# Editing an antibody Fv against an Lrp/AsnC family regulator

The target is an Lrp/AsnC family transcriptional regulator from the TACK group: MLEAFIAVSVRPSSTTDLKRSFSANEKIKEVFYVTGEFDFLMKVEAANTFELAKIIEGLRSQEGVENTVTFIVLEKLK

The starting binder is an antibody Fv: VH: EVQLVQSGAEVKKPGESLKISCKGSGYSFSNSGIGWVRQMPGKGLEWMGIIYNTDSVTRYSPSFQGQVTISADKSITTAYLQWSSLKASDTAMYYCARGLGGGPDGGSYWGQGTLVTVSS VL: DIVMTQTPLSSPVTLGQPASISCRSSQSLVYKLGNNYLSWLQQRPGQPPRLLIYKNKPADSGVPDRFSGSGAGTDFTLKISRVEAEDVGVYYCMQGLQLPLTFGGGTKVEIK

Folding the sequences together gives this model.
């Protein structure tokens, strides 16, 4: 089981619709609307890298999503 | 490759109904959205609205709210723009677009346009 | 609604010379800490619009390096360093900050 964090940048005009969409997405375990370079930070879990790639592809294809950066968890320290 | 293919040109009379289509391919249509843009002859571009295919929510420009209907059929990856009663002032080129105002990987994709002519 | 005002209406240019197009928004297009949600579109004769510049940067690797975007807040500029015949067309600015999306009135670039 892979854990990953995904930072997502979005077009501002799509933010309301993306908040609704991300909140309804069962594959997203936690999602936060954040300050800084990215607009959302989310935690996902996947059985393997193929499943993770499908989650990322799904996010990147959504209207208003401009970029994603994925951080696969190597070790949980706390 | 992302493609948006629109239905062919239409010549109509005032008062007639019309539904034009925009078929998307080469991407996840059901996870994306389709916007519509009007360009009147010799004029600029006007955003009409968008359908967000994930949940079928539509957003309209105030200028077009109640004037047109935007819809989609995900099973055939096609979006629609529809008038119940055309006016001569509806004569224009109509474009569908994905990623308008931005887009995945910095891209934006447009259909070829559908010319609608409404005259008596 | 954010009003986009574009100047000039027409820009006749000698081949190989620069062109400059201005776009002004009725309110700041800055979102959060610095991104300006302003796009430039190119519409060649008889063709659909094409995204050229997004947030002052080329939209993709297919955009020639003679095109550059600059500006912030409410004032933006599209520059073509050396106009080529293929650059003939109408250029539009567009704001992506909020719905409804709104466009400038367009600037026709043509060879004189």
């Amino acid at each position: 089981m892979l854990e990953a964090f995904i930072a997502v940048s979005v077009r501002p005009s799509s933010t309301t619709d993306l908040k609704r969409s991300f909140s309804a997405n069962e594959k997203i375990k936690e999602v936060f609307y954040v300050t800084g370079e990215f607009d959302f930070l989310m935690k996902v879990e996947a059985a393997n890298t193929f499943e993770l790639a499908k989650i990322i592809e799904g996010l990147r294809s959504q209207e208003g999503v401009e970029n994603t950066v994925t951080f696969i968890v190597l070790e949980k320290l706390k | 490759e992302v493609q948006l293919v629109q239905s062919g040109a239409e010549v109509k009379k005032p008062g007639e109904s019309l539904k034009i289509s925009c078929k998307g391919s080469g991407y996840s249509f059901s996870n994306s959205g389709i916007g519509w843009v009007r360009q009147m002859p010799g004029k600029g571009l006007e955003w009409m609205g968008i359908i967000y295919n994930t949940d079928s929510v539509t957003r309209y420009s105030p200028s077009f709210q109640g004037q047109v209907t935007i819809s989609a059929d995900k099973s055939i990856t096609t979006a629609y723009l529809q008038w119940s009663s055309l006016k001569a002032s509806d004569t224009a080129m109509y474009y569908c677009a994905r990623g308008l105002g931005g887009g995945p990987d910095g891209g934006s994709y447009w259909g070829q346009g559908t010319l609608v002519t409404v005259s008596s | 609604d954010i009003v986009m005002t574009q100047t000039p209406l027409s820009s006749p240019v000698t081949l190989g010379q620069p062109a400059s197009i201005s776009c002004r928004s009725s309110q700041s297009l800055v979102y959060k800490l610095g991104n300006n949600y302003l796009s430039w579109l190119q519409q060649r004769p008889g063709q659909p619009p094409r995204l050229l510049i997004y947030k002052n940067k080329p939209a993709d690797s297919g955009v020639p390096d003679r095109f550059s975007g600059s500006g912030a807040g409410t004032d933006f500029t599209l520059k073509i360093s050396r106009v080529e015949a293929e650059d003939v067309g109408v250029y539009y600015c567009m704001q992506g900050l909020q719905l409804p999306l709104t466009f400038g009135g367009g600037t026709k670039v043509e060879i004189k």

Binder residues carry the prefix HC (heavy chain) or LC (light chain); unprefixed residues belong to the target. Numbering is sequential along each chain. The structures and binding outcomes here are all predictions, with no experimental measurements behind them.

The site mixes charges with small packing surfaces. In the starting model, the HC meets Asp17, Arg20, Arg60 and Ser61 on helices and Glu63 in a loop. The LC covers Pro12 and Ser13 and reaches the strand residues Tyr33, Asp39 and Glu66. Each mutant is built on and compared with the working design, the best so far.

## Mutant 1: LC Y31I and LC G96V

With LC Y31I in CDR-L1 and LC G96V in CDR-L3, the Fv is predicted to bind worse. Isoleucine still rests against Pro12 but has no hydroxyl to hydrogen-bond with Tyr33. The valine adds packing against Arg11 and a backbone hydrogen bond to Ser13, apparently too little to compensate.

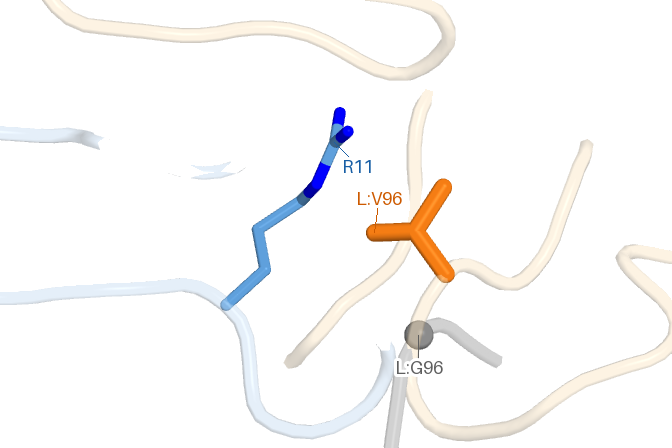
LC G96V beside Arg11, with the old side chain gray, the new one orange and target residues blue. Each close-up shows one of several predicted models, with close polar atoms joined by dashes; the description keeps to bonds found in a majority of the models.

## Mutant 2: HC S32Y and LC K32A

Pairing HC S32Y in CDR-H1 with LC K32A in CDR-L1 sends computed binding sharply down. No reliable pose emerges, so the new contacts are unknown. Alanine cannot reproduce the lysine's salt bridge to Asp39 or its hydrogen bond to the Val34 backbone, and tyrosine may crowd the space near Ser61 and Glu63.

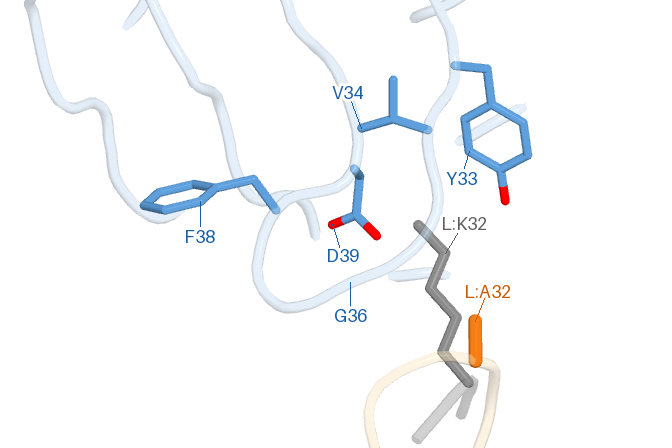
LC K32A laid onto the earlier design's pose, near Tyr33, Val34 and Asp39.

## Mutant 3: HC R59N and LC K32N

HC R59N in CDR-H2, together with LC K32N, ranks about the same and is not adopted. HC Asn59 replaces a salt bridge to Asp17 with a hydrogen bond and removes a positive charge near Arg20. LC Asn32 only grazes Gly36 and Asp39. Relief of repulsion may offset the lost salt bridges.

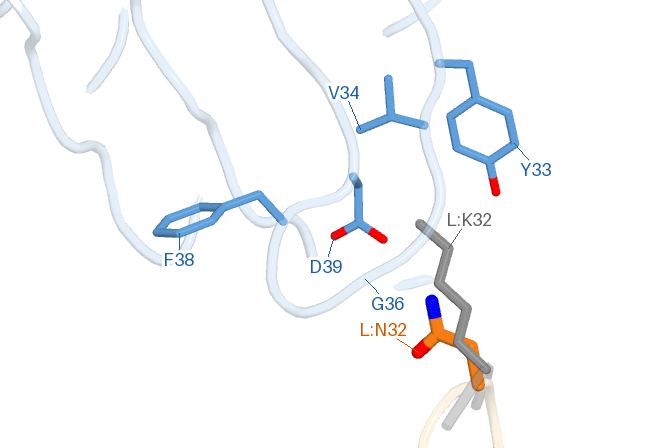
LC K32N with Tyr33, Gly36 and Asp39.

## Mutant 4: LC Y31V and LC K32Y

The adjacent edits LC Y31V and LC K32Y rank far lower, and the complex cannot be placed with confidence. They remove both the hydroxyl that bonds to Tyr33 and the charge that pairs with Asp39, plausibly loosening the hold of CDR-L1.

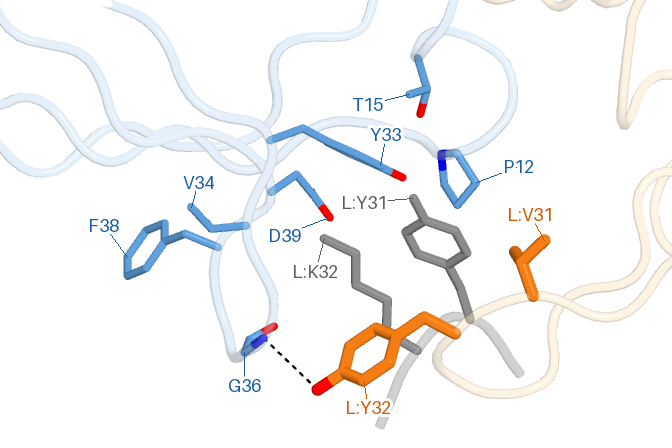
LC K32Y and LC Y31V near Pro12, Tyr33 and Asp39.

## Mutant 5: HC S32Y and HC T54Q

Combining HC S32Y with HC T54Q in CDR-H2 underperforms badly in silico. The original small residues only skim the target, serine near Ser61 and Glu63, threonine near Ser21 and Gln62. Without a dependable pose, crowding is only a guess. Both mutants containing HC Tyr32 fall steeply, though neither isolates it.

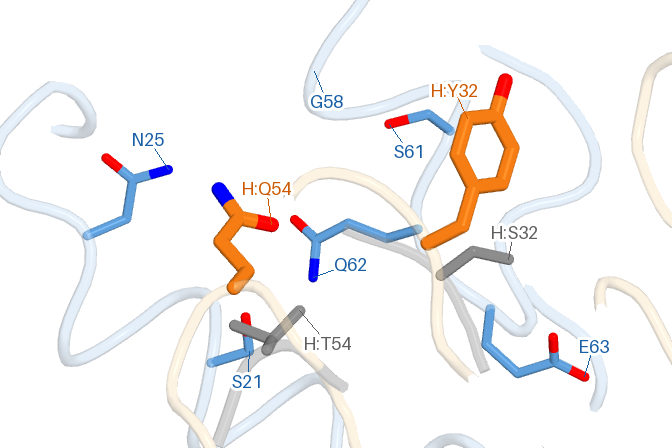
HC T54Q and HC S32Y near Ser21, Ser61, Gln62 and Glu63.

## Mutant 6: HC N31H and LC L97I

HC N31H in CDR-H1 and LC L97I in CDR-L3 leave computed binding essentially unchanged, so the working design stands. Histidine exchanges the asparagine's contacts with Ser61 for packing against Gly58. Isoleucine, similar to leucine in size and hydrophobicity, preserves the Pro12 contact and the main-chain hydrogen bond with Ser13.

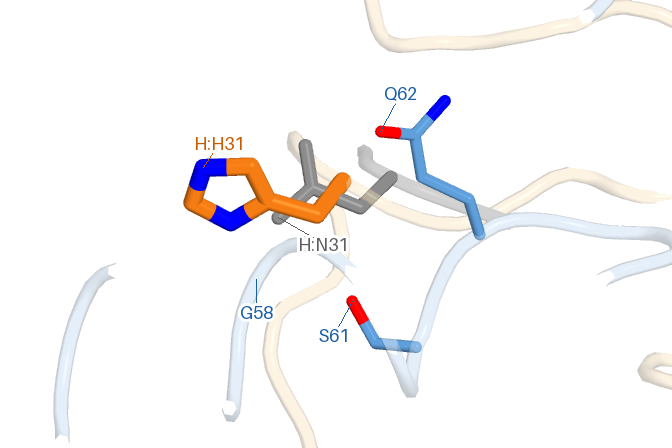
HC N31H with Gly58, Ser61 and Gln62.

## Mutant 7: HC Y52K and HC V57L

The CDR-H2 edits HC Y52K and HC V57L are predicted to weaken binding. Beforehand, the tyrosine lies against Asp17 and Glu63, and the valine against Arg20. Lysine complements those acids in charge but may miss the ring's broad surface. The mutant's pose is too uncertain to tell.

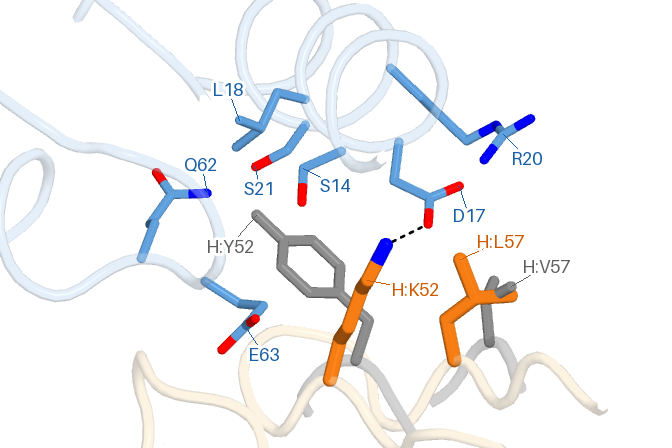
HC Y52K and HC V57L near Asp17, Arg20 and Glu63.

## Mutant 8: HC D105N and LC L99Y

With HC D105N in CDR-H3 and LC L99Y in CDR-L3, the Fv is predicted to bind better and becomes the working design. HC Asn105 gives up a salt bridge to Arg60 and hydrogen-bonds to Asn67. LC Tyr99 retains packing against Ser13 and adds a hydrogen bond to Arg11, which leucine's side chain cannot make. HC Tyr52 also gains one to Ser14. This wider polar network may outweigh the lost charge pair.

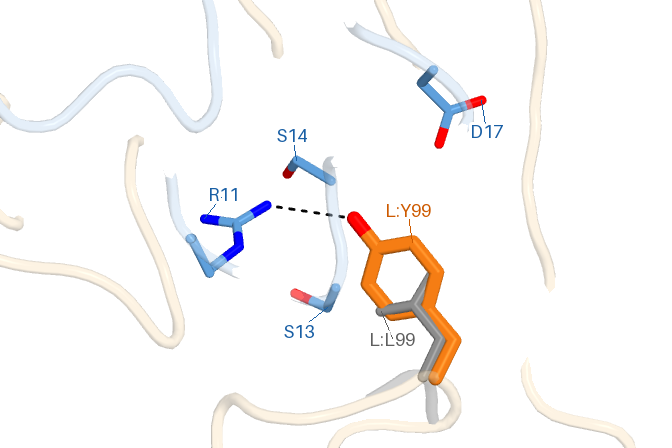
LC L99Y with Arg11, Ser13, Ser14 and Asp17.

## Mutant 9: HC I50L and HC G102E

HC I50L in CDR-H2 plus HC G102E in CDR-H3 ranks lower. Leucine maintains the packing against Glu63. Where glycine made little contact, glutamate forms a salt bridge with Arg11 and bonds to the Gly64 backbone, but also approaches the negative Glu63. That repulsion, or the loss of glycine's flexibility, could cost more than the new contacts return.

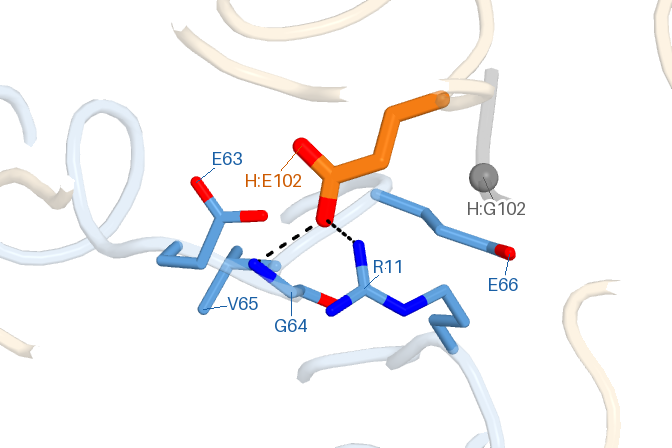
HC G102E among Arg11, Glu63, Gly64 and Glu66.

## Mutant 10: HC Y52K and HC D55E

When HC Y52K accompanies HC D55E in CDR-H2, computed binding goes down. Lysine makes a salt bridge with Asp17 but lacks the tyrosine's hydrogen bond to Ser14. The longer acid, HC Glu55, abandons Arg20 for Asp17, Ser21 and Gln62, and HC Val57 loses Arg20 too. Preserving a charge does not guarantee preserving its partner.

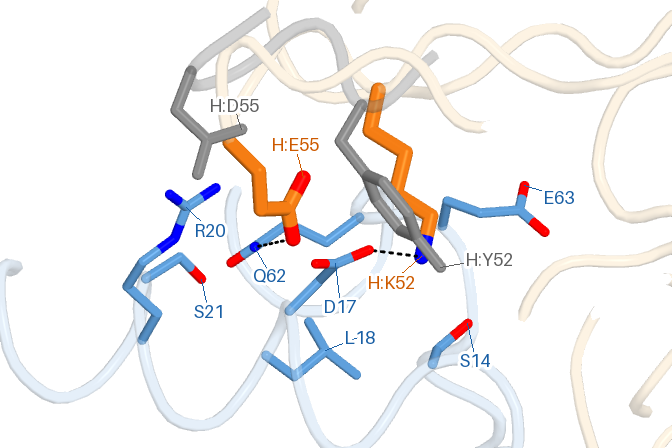
HC Y52K and HC D55E with Ser14, Asp17, Arg20 and Gln62.

## Mutant 11: HC G99S and LC L101Y

HC G99S in CDR-H3 and LC L101Y in CDR-L3 outperform the working design in silico, and both carry forward. The leucine hardly reaches Ser13, whereas tyrosine hydrogen-bonds to it and lies against both Ser13 and Arg11. Serine loses the glycine's backbone bond to Glu63. Elsewhere, the backbone bond to Arg11 passes from HC Leu100 to HC Gly102, and LC Tyr31 switches its hydrogen bond from Tyr33 to Asp39. The new ring is a plausible contributor, but its effect is not isolated.

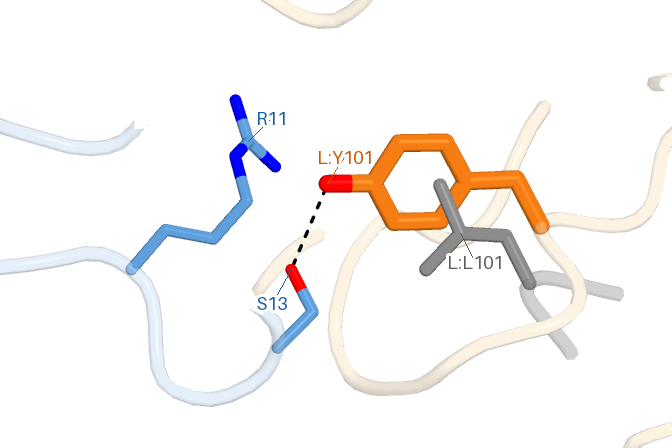
LC L101Y beside Arg11 and Ser13.

## Mutant 12: LC Q98L and LC Y99N

Together, LC Q98L and LC Y99N in CDR-L3 are predicted to bind much worse. LC position 98 stays at the fringe of Ser13 either way. LC Asn99 trades the ring's packing against Ser13 for a hydrogen bond to its backbone, while HC Tyr52 loses its bond to Ser14 and framework LC Tyr54 loses contacts with Arg11 and Glu66. Hydrogen bonding seems a poor substitute for packing here.

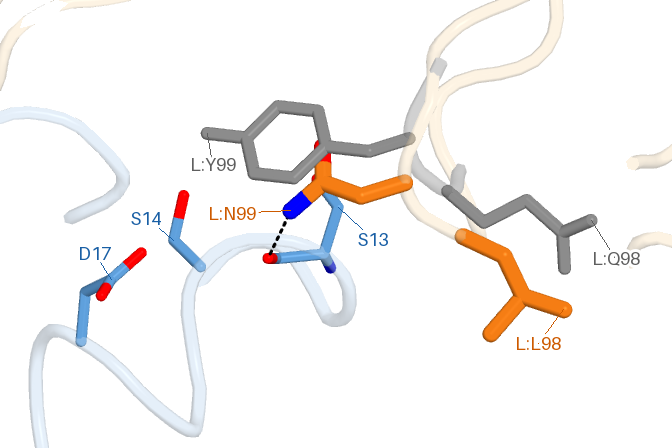
LC Y99N and LC Q98L near Ser13, Ser14 and Asp17.

## Mutant 13: HC T54I and HC G106Q

HC T54I in CDR-H2 and HC G106Q in CDR-H3 are predicted to strengthen binding, and both join the working design. Isoleucine settles against Gln62, which threonine only brushed. Glutamine reaches Ser61 from a position with no steady contact before, and HC Asn31 regains its contacts with that serine. Both edits appear to fill unused space along this stretch.

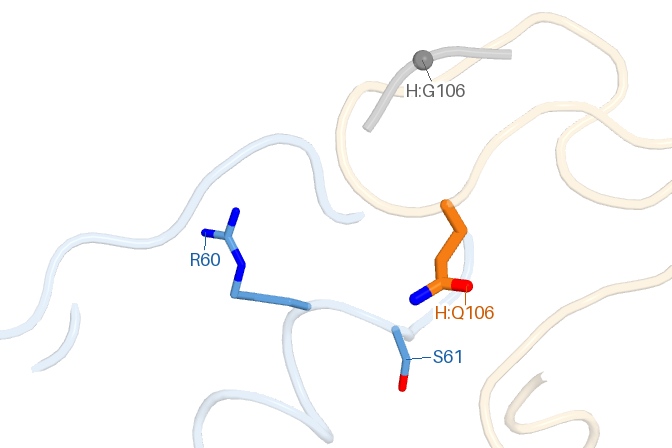
HC G106Q near Arg60 and Ser61, with the old binder laid onto the new pose.

## Mutant 14: HC R59N and LC Y37I

HC R59N, now with LC Y37I in CDR-L1, ranks far lower. Asparagine again turns the Asp17 salt bridge into a hydrogen bond. Isoleucine touches Arg11 and Pro12 as tyrosine did, though packing elsewhere against Gln62 and Asp39 disappears. These contacts do not readily explain so large a drop. Mutant 3 tolerates HC R59N in another background, which casts suspicion on the lost ring.

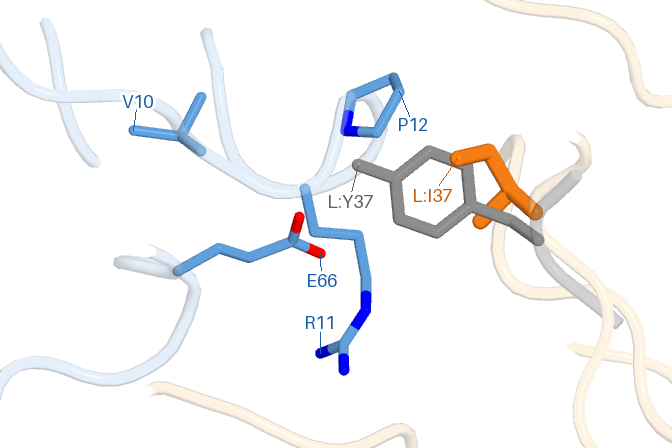
LC Y37I with Val10, Arg11, Pro12 and Glu66.

## Mutant 15: HC I50H and LC Y31R

With HC I50H and LC Y31R, computed binding goes down steeply. Histidine fails to maintain the isoleucine's packing against Glu63. Arginine stays on Pro12 but loses the tyrosine's packing and hydrogen bond with Asp39, forming no salt bridge in return. Shape may matter more than opposite charge at this spot.

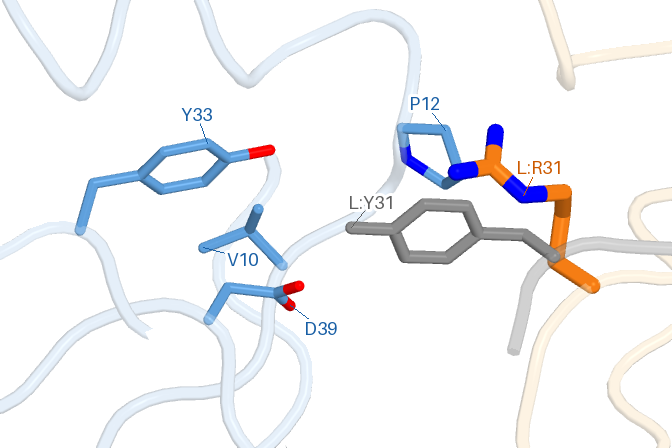
LC Y31R with Pro12, Tyr33 and Asp39.

## Mutant 16: HC I50Y and LC L97V

HC I50Y paired with LC L97V underperforms in silico and is set aside. Tyrosine hydrogen-bonds to Asp17 instead of packing against Glu63, and HC Tyr52 loses its bond to Ser14. Valine keeps the leucine's contacts with Pro12 and Ser13, so disruption around the bulkier HC residue is a reasonable, unproven explanation.

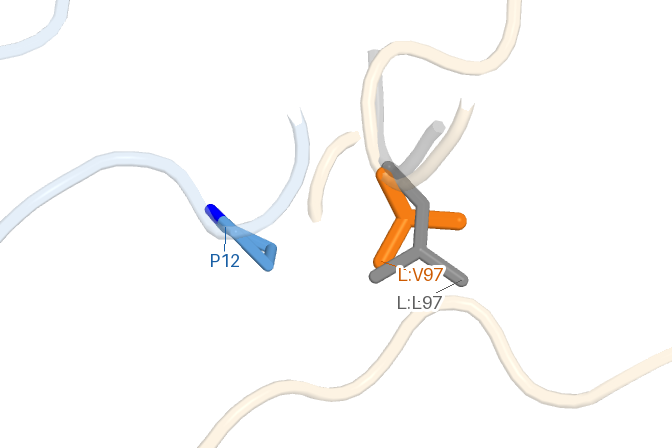
LC L97V beside Pro12.

## The resulting design

Mutant 13 is the best overall, ranking far above the start with a confidently predicted interface. It carries HC T54I, HC G99S, HC D105N, HC G106Q, LC L99Y and LC L101Y.

Final sequence: VH: EVQLVQSGAEVKKPGESLKISCKGSGYSFSNSGIGWVRQMPGKGLEWMGIIYNIDSVTRYSPSFQGQVTISADKSITTAYLQWSSLKASDTAMYYCARSLGGGPNQGSYWGQGTLVTVSS VL: DIVMTQTPLSSPVTLGQPASISCRSSQSLVYKLGNNYLSWLQQRPGQPPRLLIYKNKPADSGVPDRFSGSGAGTDFTLKISRVEAEDVGVYYCMQGLQYPYTFGGGTKVEIK

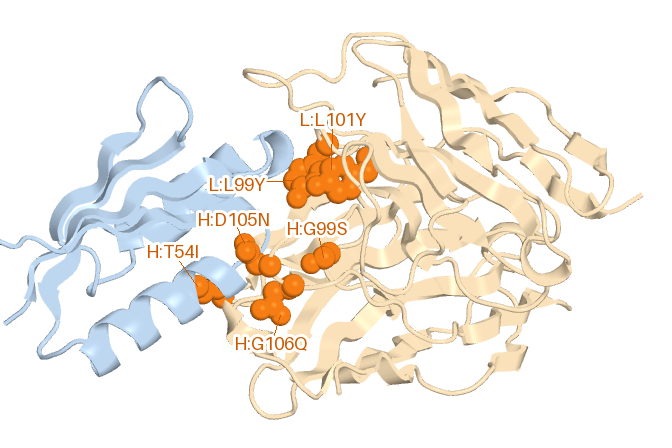
The whole final complex, with the target pale blue, the binder pale orange and side chains that differ from the start as orange spheres.

## What this target wants from a binder

The predictions favor aromatic and hydrophobic cover over Arg11, Pro12 and Ser13, supplied by tyrosines at LC positions 31, 37, 99 and 101 and by LC Leu97. Polar partners surround this patch: LC Tyr31 and LC Lys32 meet Asp39, while LC Tyr54 and LC Lys55 meet Glu66.

On the HC, they favor aliphatic HC Ile50 against Glu63, the ring and hydroxyl of HC Tyr52 by Ser14 and Asp17, and the short acid HC Asp55 opposite Arg20. From Arg60 to Gln62, neutral side chains do well: the amides of HC Asn31, HC Asn105 and HC Gln106, plus HC Ile54.

Because the edits come in pairs, lessons about single positions remain inferences. The predictions disfavor replacing the interface tyrosines tested, changing HC Ile50, placing a bulky ring at HC position 32 or adding an acid beside Glu63. They generally favor preserving packing over gaining a salt bridge.